Biochemist: The target is 5-formyltetrahydrofolate cyclo-ligase from Petrotogaceae.

Target sequence: MTKEEIRREILKKRINLKPQFYEQYSKEIIKKVLLILQDLDYKSIALYYPIKNEVNTLPLIEKLLKESKEVYLPKLIGKKMFMSRLHSLDLLKANKYKIPEPINNDFSSQIDIYIIPAIAYDLRKYRIGYGGGYYDNYFIENKKTLLIGIIFDFQLVNYFEENENDIKVDIVITEKRIIQ

Starting binder: MSSRPDKLSPEERRERAQELFEQFEQYYKEYKANGRHGNPASALQLKVRMAVLKAELEDLLEAARRQQ

This is the structural model for those sequences.
């Protein structure tokens, strides 16, 4: 299957995920993420605001803010993505794509851990994104520190032919397994 | 690939748990040996690997509990 065929099929499955399974699987994924994070020494972490049935990161974001971690979310300015400091989930404003972003422009390129959304990962941890290249372009200019991909297990595919600029993450986590 | 804890038999889960514990112990020894003369980047990689192994072990234990 091509990347575009994988995107289409996986997005269809994700959109049709029933709410009770969405909440249950997100909770199990976040539990695994927290188990890993608790053993690491870090100050800054970039996540994402979940849209279109992406794994629900909101409880994780709230916990990290309560633990006084430096939390960052993507903010789009023009055709570029930056990681902007988030101080509270109340301090968000939707962009032209209806994606909530931090209201400030307090950007950092010094981020210890990234929690990255995706359409799919293969078993080698290569990422299929939404097709806009925002994360791929971001990591050309910013250091790939620790990259953690989170998806539902049905978004895990065996193999796809990667491009030279495709991102490979360090860890993929689903509600069923952890792949490193 | 047979990495899913819920697809393993009880014997396979015990064998996998022993493998994870042995790998954790090996990384821990390497982490300790990386002390005063070690590379900071290597120490971080070992720490991440140990954290993931610990999380995988917790997955196996949870899967075993659900299947009783």
């Amino acid at each position: 299957m091509t990347k575009e065929e994988i995107r289409r099929e996986i997005l269809k499955k994700r959109i049709n995920l029933k709410p009770q399974f969405y909440e249950q699987y997100s909770k199990e994924i976040i539990k695994k993420v927290l188990l890993i994070l608790q053993d690491l020494d870090y100050k800054s972490i970039a996540l994402y605001y979940p849209i279109k049935n992406e794994v629900n990161t909101l409880p994780l974001i709230e916990k990290l803010l309560k633990e006084s971690k430096e939390v960052y979310l993507p903010k789009l300015i023009g055709k570029k993505m930056f990681m902007s400091r988030l101080h509270s989930l109340d301090l968000l404003k939707a962009n032209k794509y209806k994606i909530p972003e931090p209201i400030n422009n307090d950007f950092s390129s010094q981020i210890d851990i990234y929690i990255i959304p995706a359409i799919a990962y293969d078993l080698r941890k290569y990422r299929i994104g939404y097709g806009g290249g925002y994360y791929d372009n971001y990591f050309i200019e910013n250091k790939k520190t620790l990259l953690i991909g989170i998806i539902f297990d049905f978004q895990l595919v065996n193999y796809f032919e990667e491009n030279e600029n495709d991102i490979k993450v360090d860890i993929v986590i689903t509600e069923k397994r952890i792949i490193q | 690939m047979s990495s899913r804890p819920d697809k393993l038999s009880p014997e396979e889960r015990r064998e996998r748990a022993q493998e994870l514990f042995e790998q954790f112990e090996q990384y821990y020894k390497e982490y300790k040996a990386n002390g005063r003369h070690g590379n900071p980047a290597s120490a971080l990689q070992l720490k991440v690997r140990m954290a993931v192994l610990k999380a995988e072990l917790e997955d196996l234990l949870e899967a075993a509990r659900r299947q009783q």

Structural biologist: Every structure and effect here is a prediction, and none rests on binding measurements.

Biochemist: What do L53M and R66Y do, in the binder's second helix?

Structural biologist: They are predicted to diminish binding. Leu53 only grazes the target's Gln180, while Arg66 forms a salt bridge with its Glu28, which tyrosine cannot do. The variant has no reliable placement, so the cause stays open.

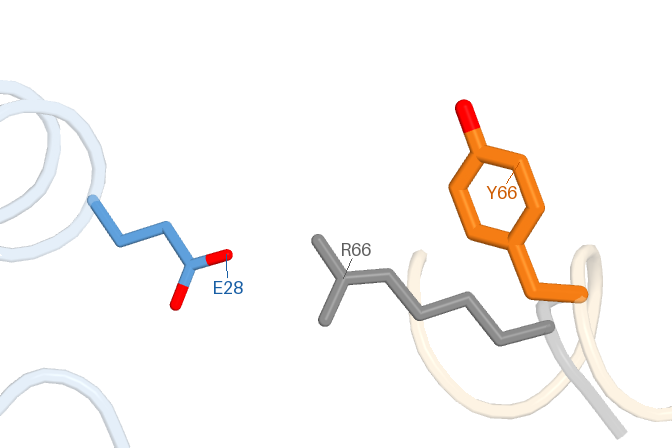
R66Y beside the target's Glu28, with the old side chain gray, the new one orange and target residues blue. Here and below, any dashes link polar atoms that lie close in one sampled model; a bond that most other predictions lack is treated as absent in the text.

Biochemist: And L53E, A55V and E56D, on the same helix?

Structural biologist: Computed binding goes down sharply, leaving no trustworthy pose. Ala55 and Glu56 originally rest against the target's Ile36 and Ile178. Shortening Glu56 might draw its charge closer to that greasy surface, but the changes cannot be separated.

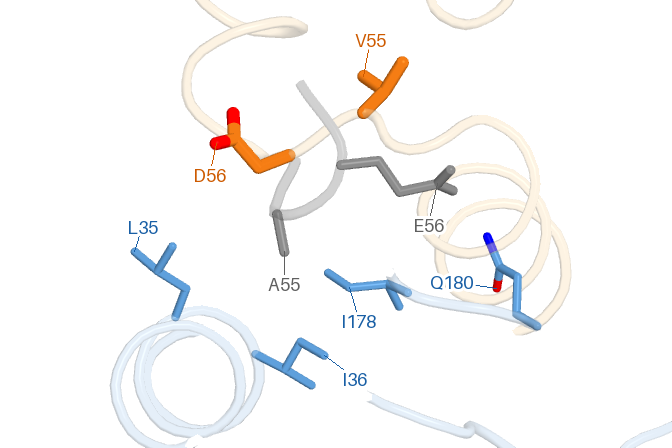
A55V and E56D laid onto the earlier pose, near the target's Leu35, Ile36, Ile178 and Gln180.

Biochemist: Next come R4Y, in the N-terminal loop, and R49N.

Structural biologist: Predicted binding is about the same. Tyr4 trades arginine's salt bridge with the target's Asp153 for hydrogen bonds to Asp153 and Arg177, and removes a positive charge near Lys176. Asn49 hydrogen-bonds to the target's Gln180, but Met1 leaves its Leu123. Gains and losses may cancel, and the starting design remains the current lead.

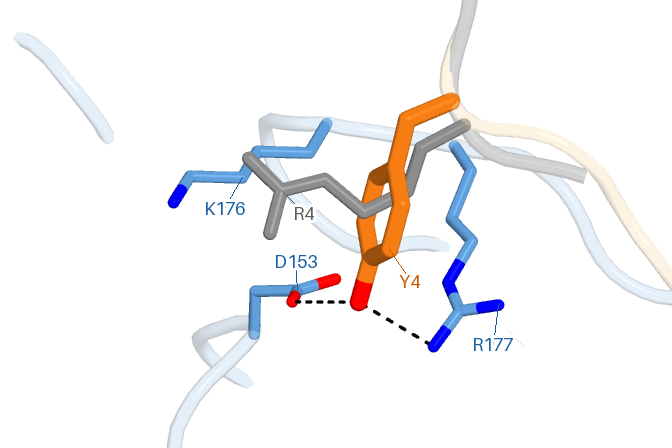
R4Y with the target's Asp153, Lys176 and Arg177.

Biochemist: What about E62D and R66Q, near the binder's C-terminus?

Structural biologist: Computed binding hardly moves. Asp62 keeps the salt bridge to the target's Lys31. Gln66 gives up the one to its Glu28, and Met1 again loses its packing, so both contacts seem dispensable.

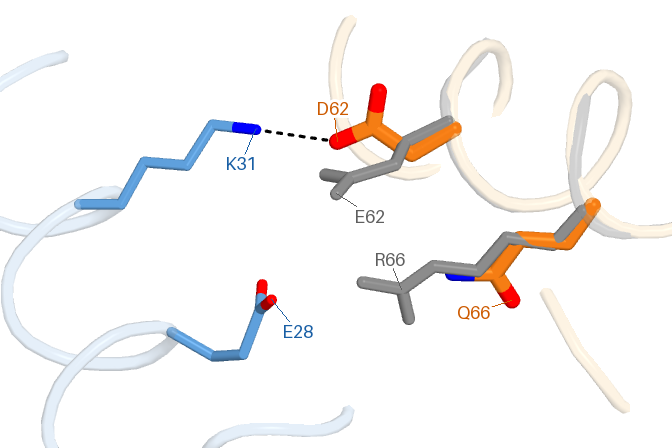
E62D and R66Q with the target's Glu28 and Lys31.

Biochemist: How do M1L, A55S and D59F fare?

Structural biologist: The modelled interface deteriorates, and its geometry becomes uncertain. Phenylalanine cannot replace Asp59's salt bridge to the target's Lys32, and serine puts a hydroxyl where alanine meets its Ile36. Either could cost something.

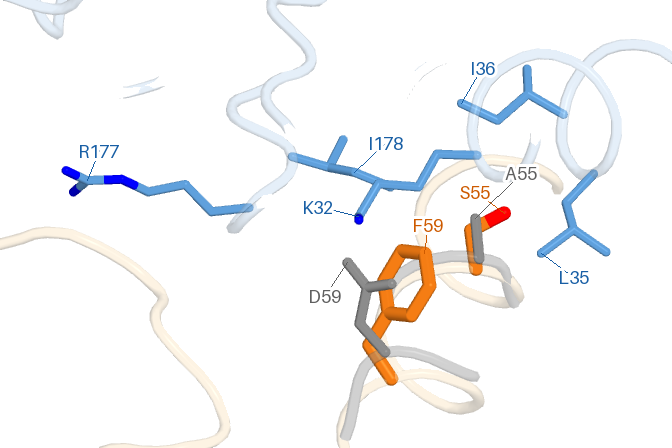
D59F and A55S near the target's Lys32, Leu35, Ile36 and Ile178.

Biochemist: Suppose M1L comes with P5Q and K54G.

Structural biologist: That variant is predicted to bind much more weakly, with no dependable pose. Pro5 only brushes the target, but Lys54 pairs with its Asp39. Glycine removes that charge and tends to destabilize helices, making it a plausible suspect.

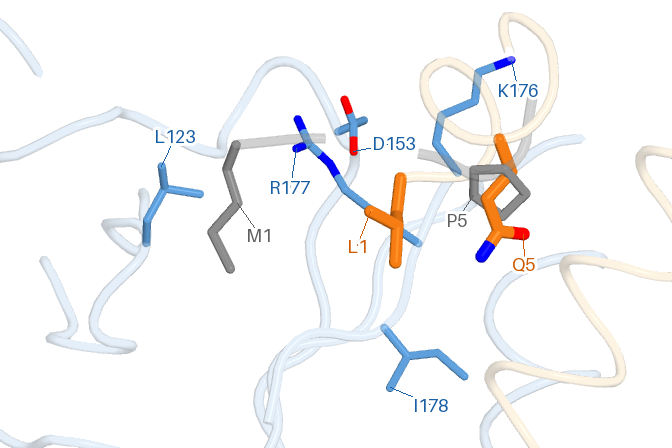
M1L and P5Q laid onto the earlier pose, near the target's Leu123, Lys176 and Arg177.

Biochemist: What happens with R49L and V52L?

Structural biologist: Predicted binding is far weaker, and the binder cannot be placed reliably. Arg49 is peripheral, whereas Val52 nestles among the target's Ile36, Ile171 and Gln180. Leucine is also hydrophobic, but its shape may not fit.

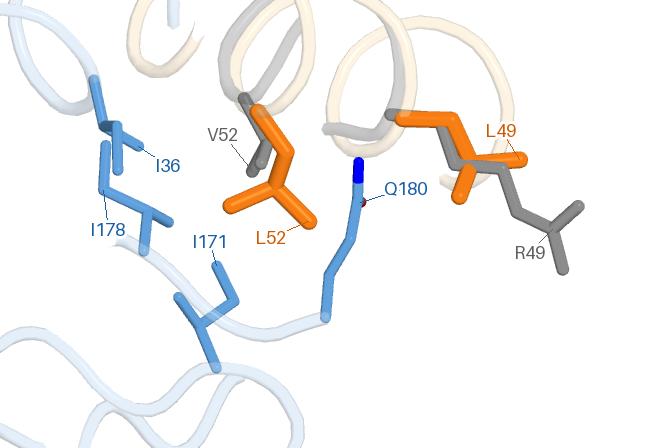
V52L and R49L laid onto the earlier pose, near the target's Ile36, Ile171, Ile178 and Gln180.

Biochemist: And V48T alone?

Structural biologist: It is predicted to diminish binding. Val48 lies against the target's Leu146, and threonine is similar in shape but swaps a methyl for a hydroxyl. The new pose is uncertain, though the result suggests a nonpolar spot.

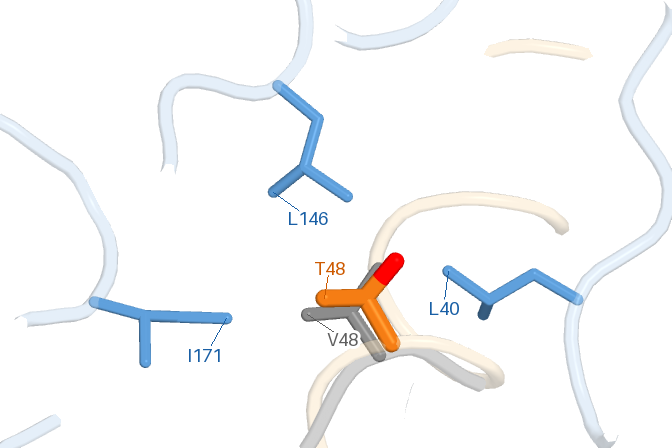
V48T near the target's Leu40, Leu146 and Ile171.

Biochemist: Where do P5K, V52A and E56D take us?

Structural biologist: Computed binding falls steeply, without a credible pose. Alanine may underfill Val52's niche, and Lys5 would sit near the target's positive Lys176 and Arg177. E56D also features in an earlier large drop, though again with other changes.

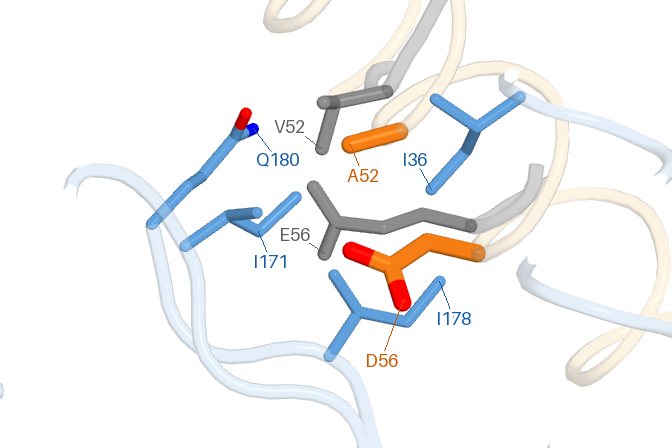
V52A and E56D near the target's Ile36, Ile171, Ile178 and Gln180.

Biochemist: What does L44F do, earlier in the second helix?

Structural biologist: It is predicted to boost binding. Leu44 makes no lasting contact, but phenylalanine reaches the target's Leu40 and Leu146, apparently extending the hydrophobic interface. Val48 now meets Leu40 too, and Pro5 settles against the target's Arg177. This becomes the current lead.

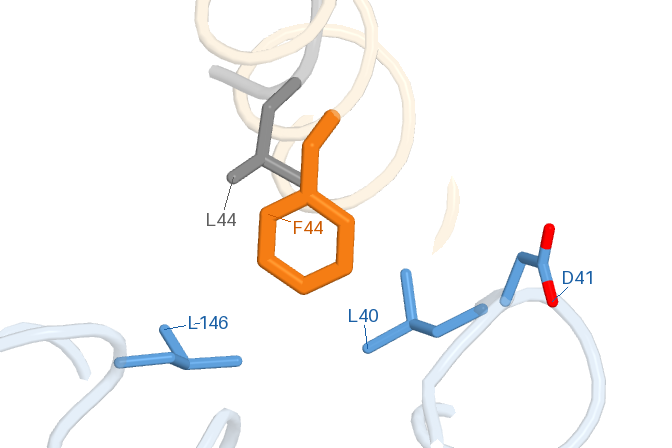
L44F with the target's Leu40, Asp41 and Leu146.

Biochemist: On that background, what about P5M and D59Y?

Structural biologist: Predicted binding is weaker. Met5 loses proline's packing on the target's Arg177. Tyr59 still lies against the target's Lys32 and hydrogen-bonds to its Glu175 backbone, but the salt bridge is gone. Arg4 and Arg66 lose theirs too, and Ala55 leaves the target's Ile36. One new hydrogen bond seems poor compensation.

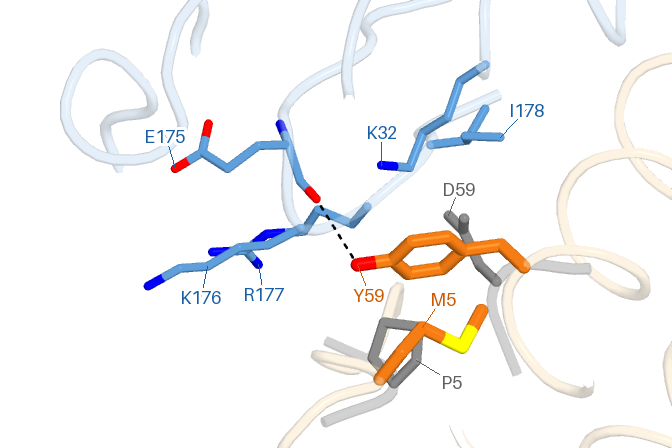
D59Y and P5M with the target's Lys32, Glu175, Lys176 and Arg177.

Biochemist: The next step combines K47R, A55E and E58K.

Structural biologist: The modelled interface deteriorates badly, and no clear pose emerges. Ala55 and Glu58 contact the target's Ile36 and Leu35 in the current lead. Glutamate at 55 would push a charge into that hydrophobic surface, one possible explanation.

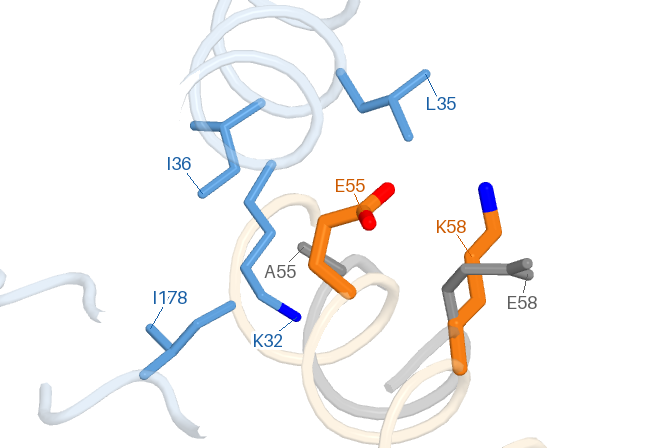
A55E and E58K near the target's Lys32, Leu35, Ile36 and Ile178.

Biochemist: And D6I, V48K and A51R?

Structural biologist: Computed binding goes down a long way, with the placement unresolved. Val48 covers the target's Leu40 and Leu146, and Ala51 sits against its Ile36. Long, charged side chains probably suit neither site. Asp6 has only a glancing contact to lose.

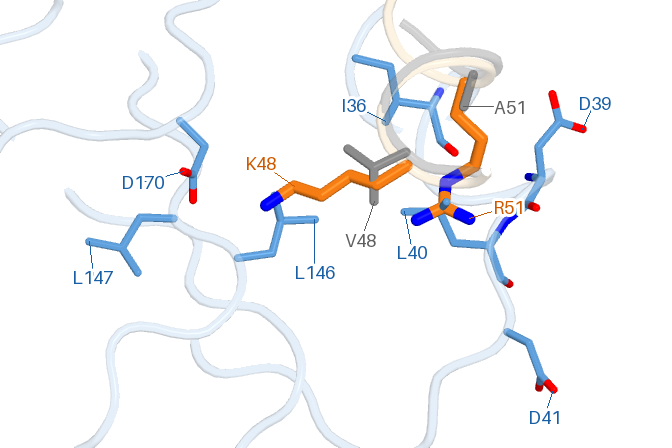
V48K and A51R laid onto the earlier pose, near the target's Ile36, Asp39, Leu40 and Leu146.

Biochemist: How about R4N, K47R and R49W?

Structural biologist: This design is predicted to bind far more weakly. Asn4 keeps contact with the target's Lys176 but loses Asp153 and Arg177. Pro5's packing and Arg66's salt bridge also go, and Trp49 merely skims the target's Gln180. Arg47 and Ser2 gain hydrogen bonds to the target's backbone at Asp39 and Ile178, so the contacts only partly explain such a drop.

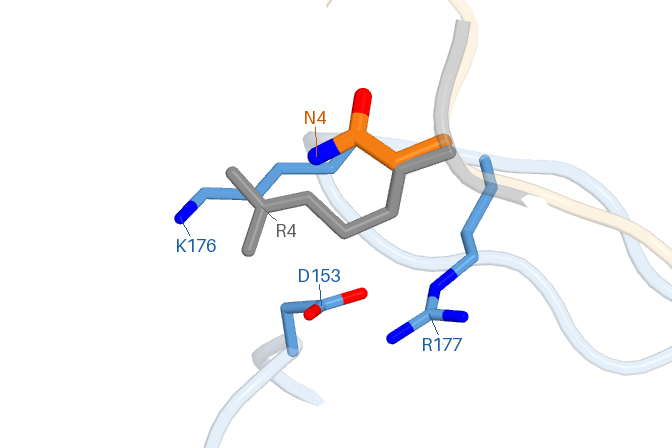
R4N with the target's Asp153, Lys176 and Arg177.

Biochemist: What comes of A55V with E56Q?

Structural biologist: The modelled interface improves. Where alanine touches the target's Ile36, Val55 meets Lys32, Leu35 and Ile178. Gln56 hydrogen-bonds to the Ile178 backbone, and its amide can donate a hydrogen bond, unlike a carboxylate. Pro5, Glu58 and Asp59 lose some packing, but this is now the current lead. Neither change can take sole credit, though the earlier drop involving A55V may owe more to L53E or E56D.

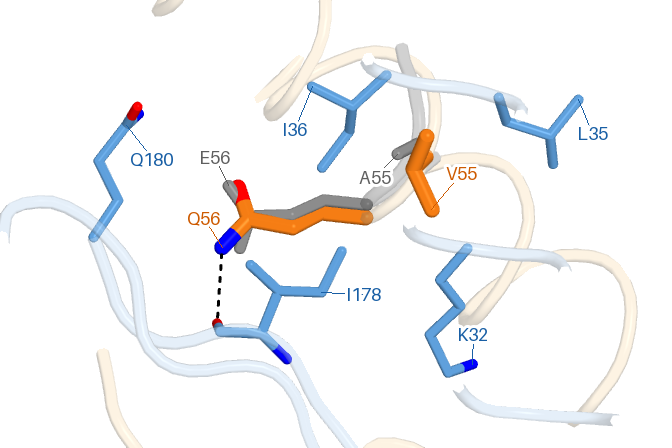
A55V and E56Q with the target's Lys32, Leu35, Ile36 and Ile178.

Biochemist: Then V48I, R49Q and V52P?

Structural biologist: Predicted binding is much weaker. Ile48 loses the target's Leu40, Pro52 loses its Ile178, and Phe44 comes off its Leu146. Gln56 trades the Ile178 backbone for the target's Gln180, which Gln49 and Leu53 also engage. Proline may distort the helix, shifting it off the hydrophobic patch.

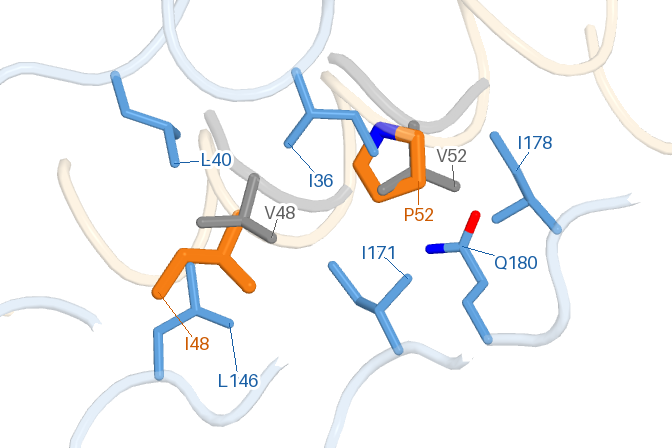
V52P and V48I with the target's Ile36, Leu40, Leu146, Ile171 and Ile178.

Biochemist: What about R49K by itself?

Structural biologist: Computed binding is essentially unchanged, and the current lead stays. Both side chains are positive and scarcely reach the target's Gln180.

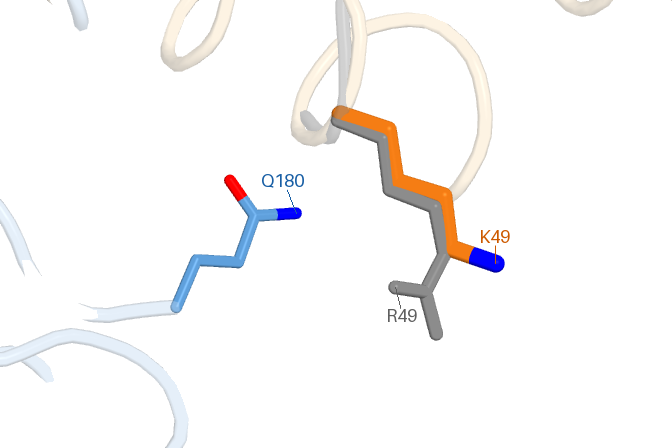
R49K beside the target's Gln180.

Biochemist: And S2H, R4P and L61K?

Structural biologist: Together they are predicted to boost binding. His2 keeps serine's backbone hydrogen bond to the target's Arg177 and adds packing against Leu123 and Ile179. Pro4 rests on Arg177, giving up the Asp153 salt bridge but also the likely repulsion from Lys176, and it may stiffen the loop. Position 61 makes no stable contact either way, while Glu62 regains its pairing with the target's Lys31. The individual contributions are unknown, and all are carried forward.

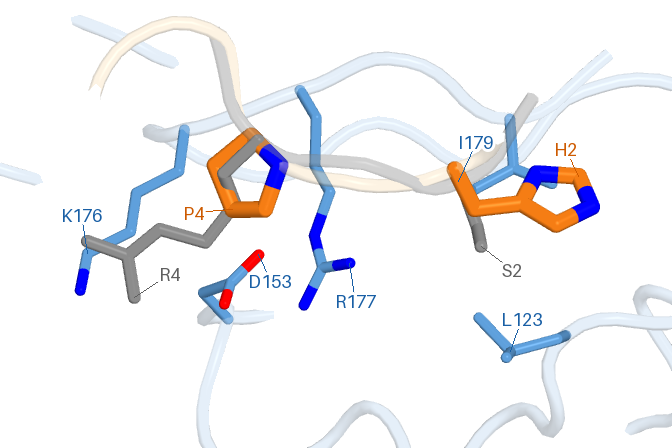
R4P and S2H with the target's Leu123, Asp153, Lys176, Arg177 and Ile179.

Biochemist: Which design is best overall?

Structural biologist: That one, carrying S2H, R4P, L44F, A55V, E56Q and L61K. It is predicted to bind far more tightly than the start, with a confidently modelled interface.

Final binder: MHSPPDKLSPEERRERAQELFEQFEQYYKEYKANGRHGNPASAFQLKVRMAVLKVQLEDLKEAARRQQ

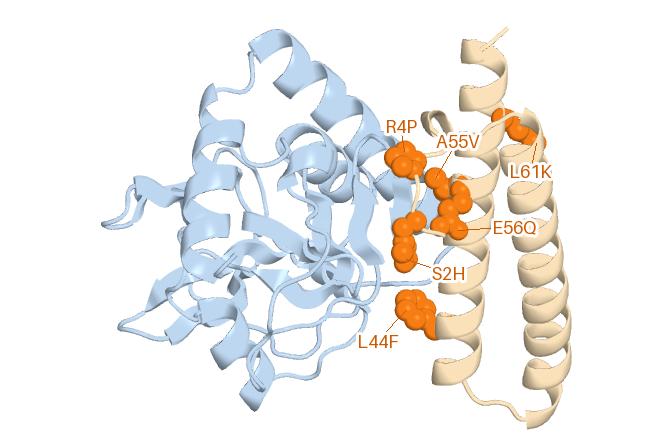
The final complex, with the target pale blue, the binder pale orange and side chains that differ from the start as orange spheres.

Biochemist: So what does this target want from a binder?

Structural biologist: The predictions favor a helix with a closely fitted nonpolar face. Phe44 and Val48 cover the target's Leu40 and Leu146, with the ring also reaching Ile113. Small Ala51 and branched Val52 sit against its Ile36, and Val52 and Val55 share its Ile178. The support is most direct at 44 and 48, where single changes favor phenylalanine over leucine and valine over threonine.

Around that face, the favored design has Gln56 hydrogen-bonding to the target's backbone, and Lys54, Asp59 and Glu62 pairing with the target's Asp39, Lys32 and Lys31. In the loop, His2 and Pro4 lie along the target's C-terminal strand. Positions 49 and 66 tolerate some polar replacements.

The predictions argue against polarity at 48. More tentatively, since these changes come in combinations, they discourage charges at 51 or 55, replacing Val52, aspartate at 56, aromatic rings at 59, and glycine or proline within the binding helix.